# Side-chain edits in a minibinder against a chitin-binding protein

The target is a chitin-binding type-3 domain-containing protein from Actinomycetes. Its site offers tryptophans flanked by aliphatic and charged residues.

Target sequence: MAIAPSASAHGWITSPPSRQDHCAKGTTSFDCGGIKYEPQSVEAPKGSMKCSGGSGFSILDDTSKPWPRTQTGTSVTFQWNLTAAHNTSTWEYFVDGVLFKTFNQGGAQPPSNISHTLTGLPEGNHTILARWNVSNTVNAFYNCVDLKIGAGGTDPGDPDPEPTDPEPGNCTAPAWTAGGVYLGGANVSHDGRNYQAKWWTTGENPAQSGQWGVWKDLGAC

Starting minibinder, 67 residues: QRLPDPPNLSRAEMAREYRLFRRDYAPVPADAGEPRARFRRIEAKAADYYRRHFGGYFERFRREVLQ

Co-folded model of the target and the binder:
């Protein structure tokens, strides 16, 4: 007697990293428990608004934990890793508990590397809940993705783009602020000049950065 | 003057930022004095900050990203 392998759905969002993805890759400052060994397994009955779906992985619902937050722009591509793809009805994306976008798979089996792009996301700190509604079961798969959404960011699911310079003589880049968090490629204006961050920076004044500093002087504007 | 902490980034974002940092650091002459020493301090601070925040995963990150 041979027991055939059970065909089932399994998968999670790897980019921007979901909470279970952070746990599996060890990027949290706290112990996630068992979900770190099976990020693909956050399955529970359809219709939940919980990050865990109501599964046994309740750490995923714990808002007291300092979950890492990914900086993005207002257009974000969500990349899945489906370790077992299954016929799928819909993918639902909620922003802070409010349905934002539904993708209809029509009962078809998705590719294992399916991705979805959401545009027009609100700025600020938000948590995205993605529900993967598998066909012909009562269950869905649940992922929460914690984002810091701001203008001018890049899509973290895309290949790393080369930074682009703003046009010379035009001070249309946002004004630099001491409290601003800037990543490589970010453009700012300051005291009539354009600057571009070479890598991460917070609190470093572009005018004082100099040749070897983080800010590349792009010229007067 | 104290160097700023790196922002709390995802692993993918940190890998991208570290690659950009290393690309900018690589042409700084070994005998440049203060500019080179400043790059070493920034790198050391980033490594320490991320060790505190990544725990046991940090040594793999260091090998692959912060080298």
């Amino acid at each position: 007697m041979a027991i055939a392998p059970s065909a089932s759905a399994h998968g999670w969002i790897t980019s921007p990293p979901s909470r279970q993805d952070h746990c599996a890759k060890g990027t949290t400052s706290f112990d996630c428990g068992g979900i770190k060994y099976e990020p693909q397994s956050v399955e529970a009955p359809k219709g939940s608004m919980k990050c865990s779906g109501g599964s046994g992985f309740s750490i995923l619902d714990d808002t007291s934990k300092p979950w890492p937050r990914t900086q993005t722009g207002t257009s974000v591509t969500f990349q899945w890793n489906l370790t077992a793809a299954h016929n799928t009805s819909t993918w639902e994306y909620f922003v802070d508990g409010v349905l934002f976008k539904t993708f209809n798979q029509g009962g078809a089996q998705p590719p294992s590397n399916i991705s979805h792009t959401l545009t027009g996301l609100p700025e600020g700190n938000h948590t995205i809940l993605a529900r993967w509604n598998v066909s012909n079961t009562v269950n869905a798969f649940y992922n929460c993705v914690d984002l810091k959404i701001g203008a001018g960011g890049t899509d973290p699911g895309d290949p790393d783009p080369e930074p682009t310079d703003p046009e010379p003589g035009n001070c249309t880049a946002p004004a630099w602020t001491a409290g601003g968090v800037y990543l490589g490629g970010a453009n700012v204006s300051h005291d009539g000049r354009n600057y571009q961050a070479k890598w991460w920076t917070t609190g470093e004044n572009p005018a004082q950065s100099g040749q070897w500093g983080v800010w590349k002087d792009l010229g007067a504007c | 003057q104290r160097l700023p902490d790196p922002p709390n980034l995802s692993r993918a974002e940190m890998a991208r930022e570290y690659r950009l940092f290393r690309r900018d650091y690589a042409p700084v002459p070994a005998d440049a004095g203060e500019p080179r020493a400043r790059f070493r301090r920034i790198e050391a601070k980033a490594a320490d900050y991320y060790r505190r925040h990544f725990g046991g995963y940090f040594e793999r990150f260091r090998r692959e990203v912060l080298q």

The starting binder covers target Trp199, Trp200 and Trp212, along with Val181, Leu183 and Gly184, all in loops. All structures and outcomes here come from computation, not experiment. Each trial is compared with the parent, the best design so far. Edited residues are the binder's, and the partners they touch are the target's.

## Trial 1: Tyrosine in place of Arg11

Q: Arg11, in helix 1, has no steady target contact. Can tyrosine here be regarded as beneficial for engagement of the target?

A: Yes, it is predicted to be beneficial, and this variant becomes the parent. The pose shifts, with Tyr11 against target Pro122 and Pro156, and binder Tyr57 against target Val95 and Val98. Aromatic rings pack well on prolines, which may explain the gain.

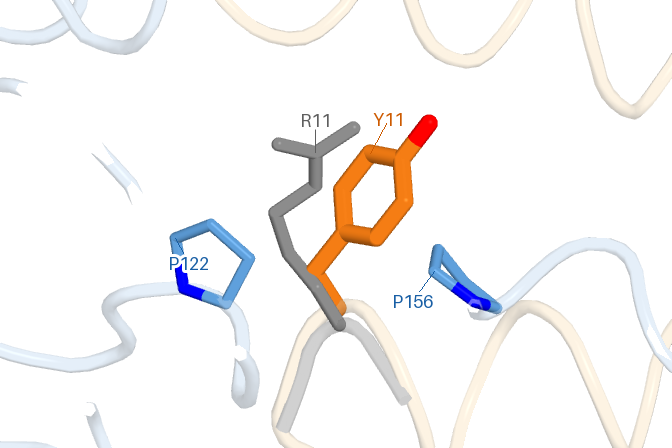
Tyrosine (orange) in place of Arg11 (gray), with target Pro122 and Pro156 in blue. Only one of the repeated predictions is pictured each time, with dashes for its possible hydrogen bonds; the text counts only contacts that most of the models share.

## Trial 2: Tyrosine in place of Pro7

Q: Loop residue Pro7 rests on target Val181 and Trp200. Is tyrosine's predicted effect on affinity enhancing, neutral or detrimental?

A: Detrimental, by prediction, so the parent stays. No reliable pose emerges, leaving the new contacts unknown. Proline's compact, rigid ring may fit where a large aromatic cannot.

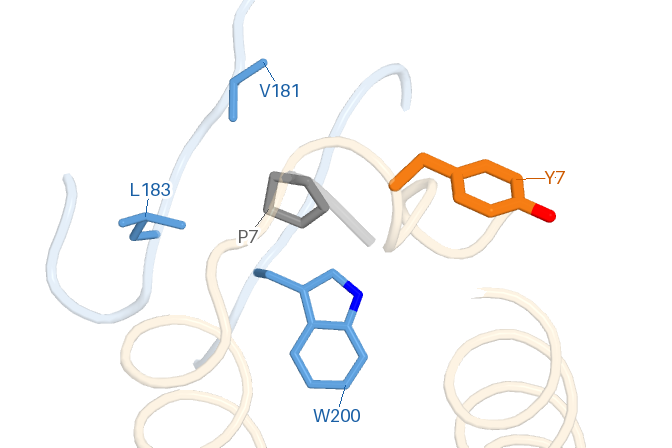
Tyrosine in place of Pro7, with target Val181, Leu183 and Trp200.

## Trial 3: Tyrosine in place of Ala46

Q: Ala46, in helix 2, touches target Trp200. If tyrosine went in, would the complex be more or less stable?

A: Less stable, as modelled. Tyr46 reaches both Trp199 and Trp200, but the pose shifts. Despite new contacts elsewhere, binder Pro7 and Phe21 leave Trp200, and binder Asp24 loses its hydrogen bond to Trp199. The larger ring probably displaces its neighbours.

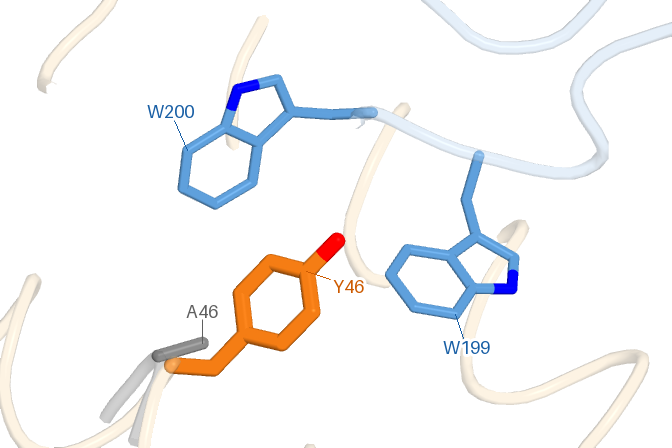
Tyrosine in place of Ala46, with target Trp199 and Trp200.

## Trial 4: Isoleucine in place of Tyr18, phenylalanine in place of Ala46

Q: Tyr18, in helix 1, and Ala46 both contact target Trp200. Would this variant be expected to bind less well than the parent?

A: Yes, weaker binding is predicted. Ile18 has no steady partner, while Phe46 meets Trp199 and Trp200. Binder Phe21 again leaves Trp200, and Asp24 loses the same hydrogen bond. The repetition suggests crowding at position 46, although either edit could contribute.

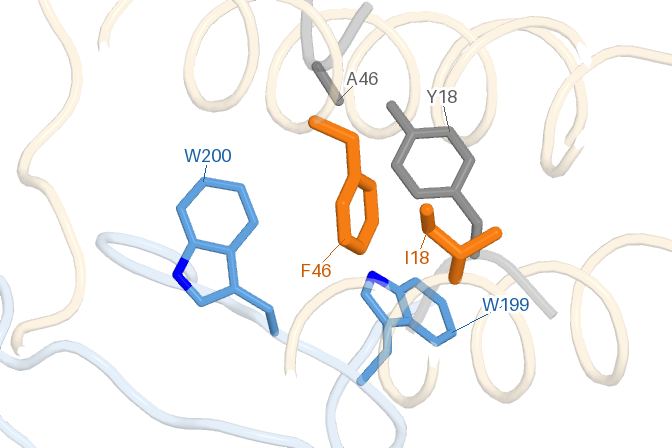
Isoleucine in place of Tyr18 and phenylalanine in place of Ala46, with target Trp199 and Trp200.

## Trial 5: Lysine in place of Arg16, tyrosine in place of Arg19

Q: In helix 1, Arg16 forms a salt bridge with target Asp160 and a hydrogen bond to the Gly184 backbone, while Arg19 grazes Gly157 through Asp160. Hypothetically, would these edits make modelled binding worse or better?

A: Worse, by prediction. In a shifted pose, Lys16 touches Asp160 but makes neither bond, and Tyr19 has no lasting contact. Lysine may be unable to bridge partners as arginine's broad guanidinium group does, though that edit is not tested alone.

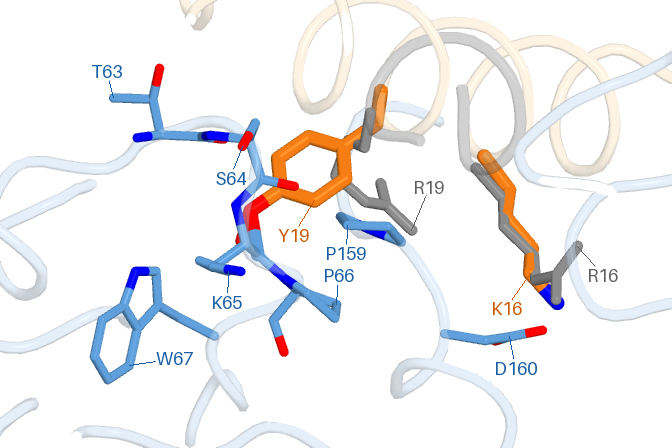
Lysine in place of Arg16 and tyrosine in place of Arg19, with target residues including Pro159 and Asp160.

## Trial 6: Isoleucine in place of Leu20, alanine in place of Arg38

Q: Leu20, in helix 1, lies against target Gly184, and Arg38, in helix 2, forms a salt bridge with Glu204. Can these edits be regarded as beneficial?

A: No, they are predicted to be strongly detrimental, and the binder cannot be placed with confidence. Alanine cannot form a salt bridge, and beta-branched isoleucine may fit poorly against Gly184. Either could matter.

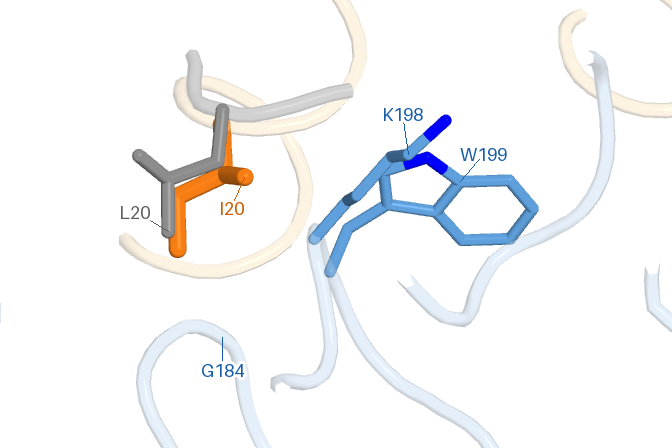
Isoleucine in place of Leu20, with target Gly184, Lys198 and Trp199.

## Trial 7: Phenylalanine in place of Met14, alanine in place of Asp24

Q: In helix 1, Met14 touches target Trp200, while Asp24 forms a salt bridge with Lys198 and a hydrogen bond to Trp199. Is this pair's predicted effect on affinity enhancing, neutral or detrimental?

A: Enhancing, as computed, and both edits are carried forward. Ala24 still touches Lys198 and Trp199 without the polar bonds, and Phe14 has no steady partner. The pose shifts, separating binder Tyr57 from target Val95 and Val98. These contacts do not explain the gain, though alanine's preference for helices might contribute.

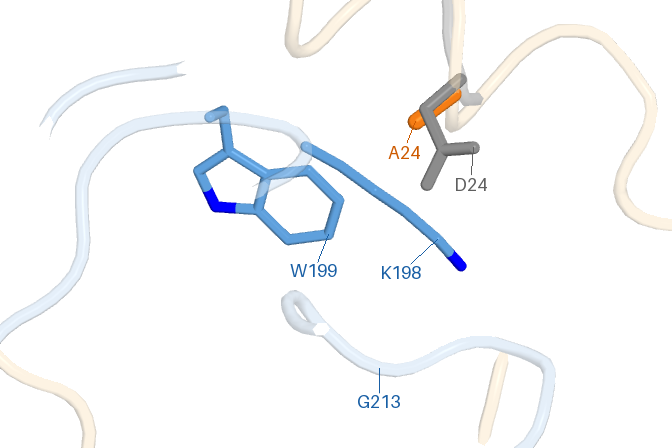
Alanine in place of Asp24, with target Lys198, Trp199 and Gly213.

## Trial 8: Phenylalanine in place of Val28

Q: Loop residue Val28 sits against target Trp212. If phenylalanine went in, would the complex be more or less stable?

A: Much less stable, as modelled. Phe28 still meets Trp212, but the pose shifts, perhaps because the ring needs more room than this spot allows.

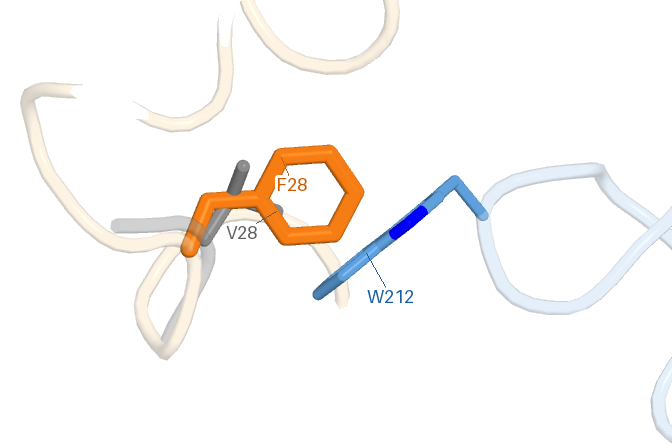
Phenylalanine in place of Val28, with target Trp212.

## Trial 9: Histidine in place of Leu20, valine in place of Arg38

Q: Leu20 contacts target Gly184, and Arg38 pairs with Glu204. Would this variant be expected to bind less well than the parent?

A: Yes, far weaker binding is predicted. His20 stays on Gly184 in a shifted pose, while Val38 loses the salt bridge. As in trial 6, the cause could be lost charge pairing, a poorer fit at position 20, or both.

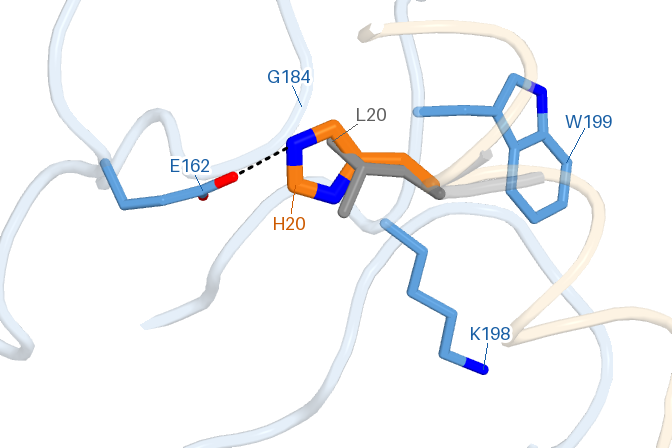
Histidine in place of Leu20, with target Glu162, Gly184, Lys198 and Trp199.

## Trial 10: Glutamate in place of Arg23

Q: Arg23, in helix 1, forms a salt bridge with target Glu162. Hypothetically, would glutamate make modelled binding worse or better?

A: Far worse, by prediction. Glu23 finds no stable partner, the pose shifts, and binder Arg38 also loses its bridge to target Glu204. Reversing the charge probably turns attraction to Glu162 into repulsion.

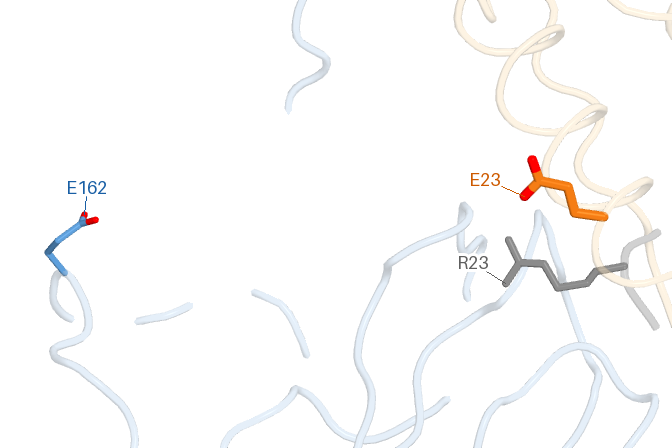
Glutamate in place of Arg23, with target Glu162.

## Trial 11: Tryptophan in place of Asp5, histidine in place of Ser10

Q: In the opening loop, Asp5 only brushes target Trp200, and Ser10 has no steady contact. Can these edits be regarded as beneficial?

A: No, they are predicted to be detrimental. Trp5 lies on Trp200, while His10 touches target Trp67 and hydrogen-bonds to its backbone and to Asp146. Binder Asn8 and Tyr11 also gain hydrogen bonds as the pose shifts. The added contacts leave the decline unexplained.

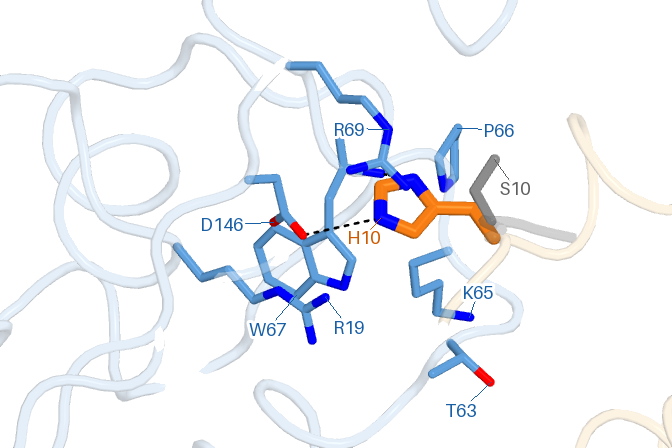
Histidine in place of Ser10, with target residues including Trp67, Arg69 and Asp146.

## Trial 12: Phenylalanine in place of Leu9, arginine in place of Gly56

Q: Both positions are in loops, where Leu9 touches target Leu183 and Gly56 has no regular partner. With these edits, would the complex be more or less stable?

A: Much less stable, as computed. Phe9 contacts Leu183 and Trp200 in a shifted pose, and Arg56 gains no steady contact. The ring may crowd the interface, or losing glycine may strain its loop.

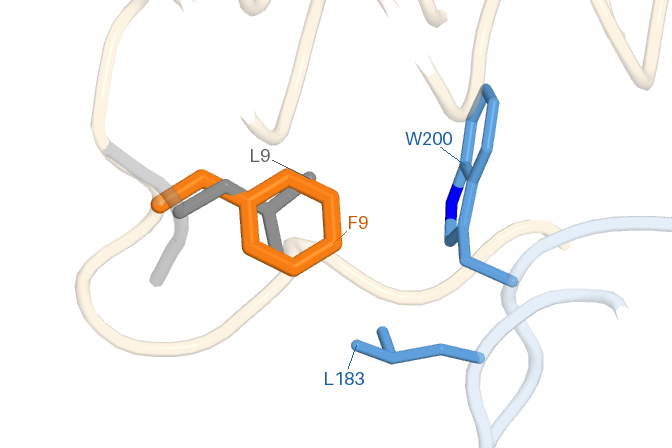
Phenylalanine in place of Leu9, with target Leu183 and Trp200.

## Trial 13: Tyrosine in place of Ser10

Q: Loop residue Ser10 makes no lasting target contact. Would the tyrosine variant be expected to bind less well than the parent?

A: Yes, weaker binding is predicted. Tyr10 merely skims target Gln71, and a shift brings binder Leu20 against target Pro163. Together with trial 11, this suggests the loop prefers a small residue here.

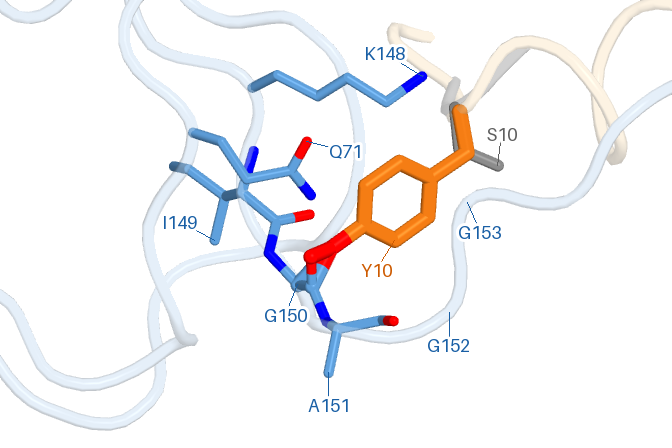
Tyrosine in place of Ser10, with target Gln71 and Lys148 through Gly153.

## Trial 14: Asparagine in place of Pro4, tryptophan in place of Glu59

Q: Loop residue Pro4 rests against target Glu204, while Glu59, in helix 3, has no steady partner. Hypothetically, would these edits make modelled binding worse or better?

A: Better, by prediction, and both join the parent. The binder adopts a different pose, with the Asn4 backbone hydrogen-bonded to target Trp200 and Trp59 making no consistent contact. Removing proline may free the loop to form that bond, but neither edit can be credited alone.

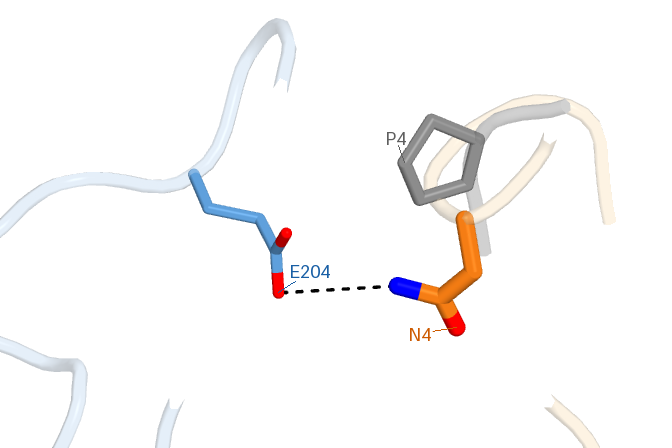
Asparagine in place of Pro4, with target Glu204.

## Trial 15: Tryptophan in place of Pro7

Q: Pro7 still sits on target Val181 and Trp200. Can tryptophan here be regarded as beneficial?

A: No, it is predicted to be strongly detrimental. Trp7 keeps those partners and adds Leu183, Thr201 and Thr202, but the pose shifts. As with tyrosine, a large ring probably cannot reproduce the loop shape that proline sets.

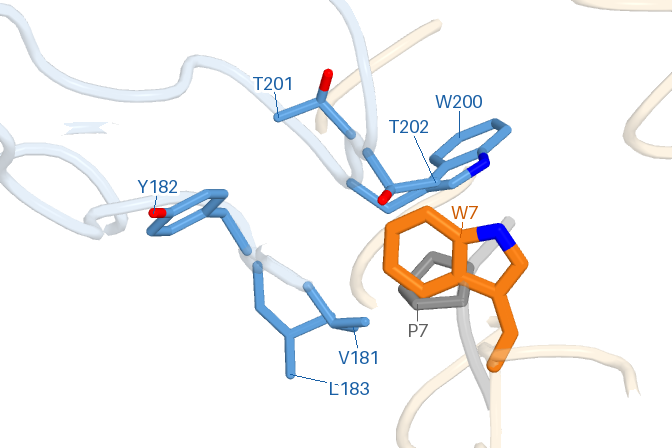
Tryptophan in place of Pro7, with target Val181 through Leu183 and Trp200 through Thr202.

## Trial 16: Phenylalanine in place of Leu3, alanine in place of Pro6

Q: In the opening loop, Leu3 touches target Glu204, and Pro6 lies on Trp200. Is this pair's predicted effect on affinity enhancing, neutral or detrimental?

A: Strongly detrimental, as modelled. In a different pose, Phe3 meets Trp199 and Trp200, while Ala6 remains on Trp200. Phenylalanine may redirect the loop, or alanine may loosen it.

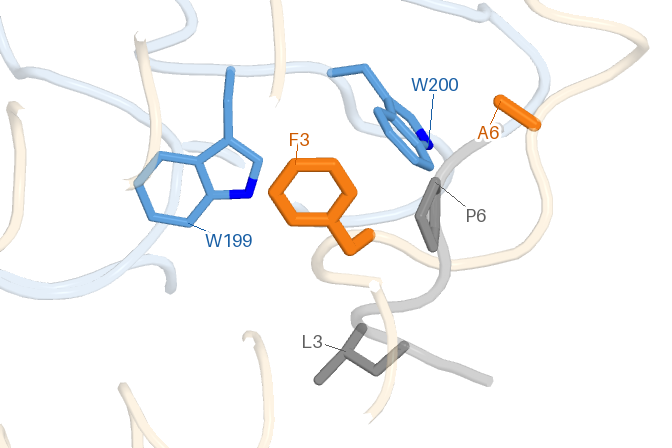
Phenylalanine in place of Leu3 and alanine in place of Pro6, with target Trp199 and Trp200.

## The resulting design

The best design comes from trial 14 and is predicted to bind far better than the start, with a confidently modelled interface. It carries Asn4, Tyr11, Phe14, Ala24 and Trp59.

Final sequence: QRLNDPPNLSYAEFAREYRLFRRAYAPVPADAGEPRARFRRIEAKAADYYRRHFGGYFWRFRREVLQ

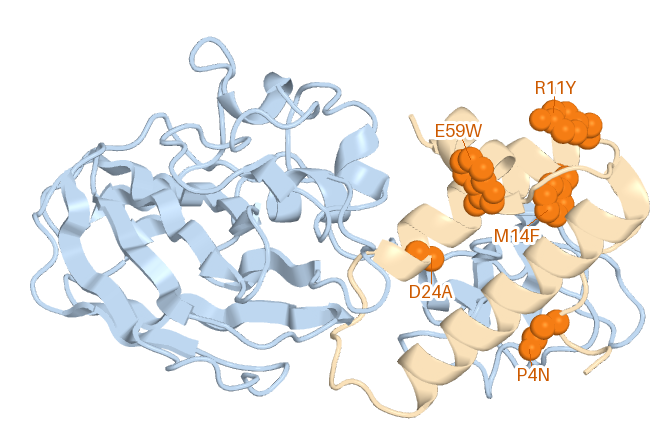
The final complex, with the target pale blue, the binder pale orange and side chains that differ from the start as orange spheres.

## What this target wants from a binder

The predictions favor closely fitted nonpolar side chains around the target's tryptophans. Binder Pro6, Pro7, Phe21, Ile42 and Ala46 cover Trp200, while Phe21, Ala24, Phe39 and Ile42 meet Trp199. Binder Pro27, Val28, Pro29, Pro35 and Phe39 surround Trp212. Hydrogen bonds supplement this packing, from binder Arg16 and Glu17 to the target's Gly184 backbone, and from Glu17 and the Asn4 backbone to Trp200.

Single edits favor proline at binder position 7, tyrosine at 11, arginine over glutamate at 23, and small residues at 10, 28 and 46. Paired edits give less direct support for keeping Leu3, Pro6, Leu9, Arg16, Leu20 and Arg38, although the salt bridges of Arg16, Arg23 and Arg38 are absent from the final pose. The predictions argue against a negative charge at 23 and large aromatics at 7, 10, 28 or 46, even when those rings touch more of the target.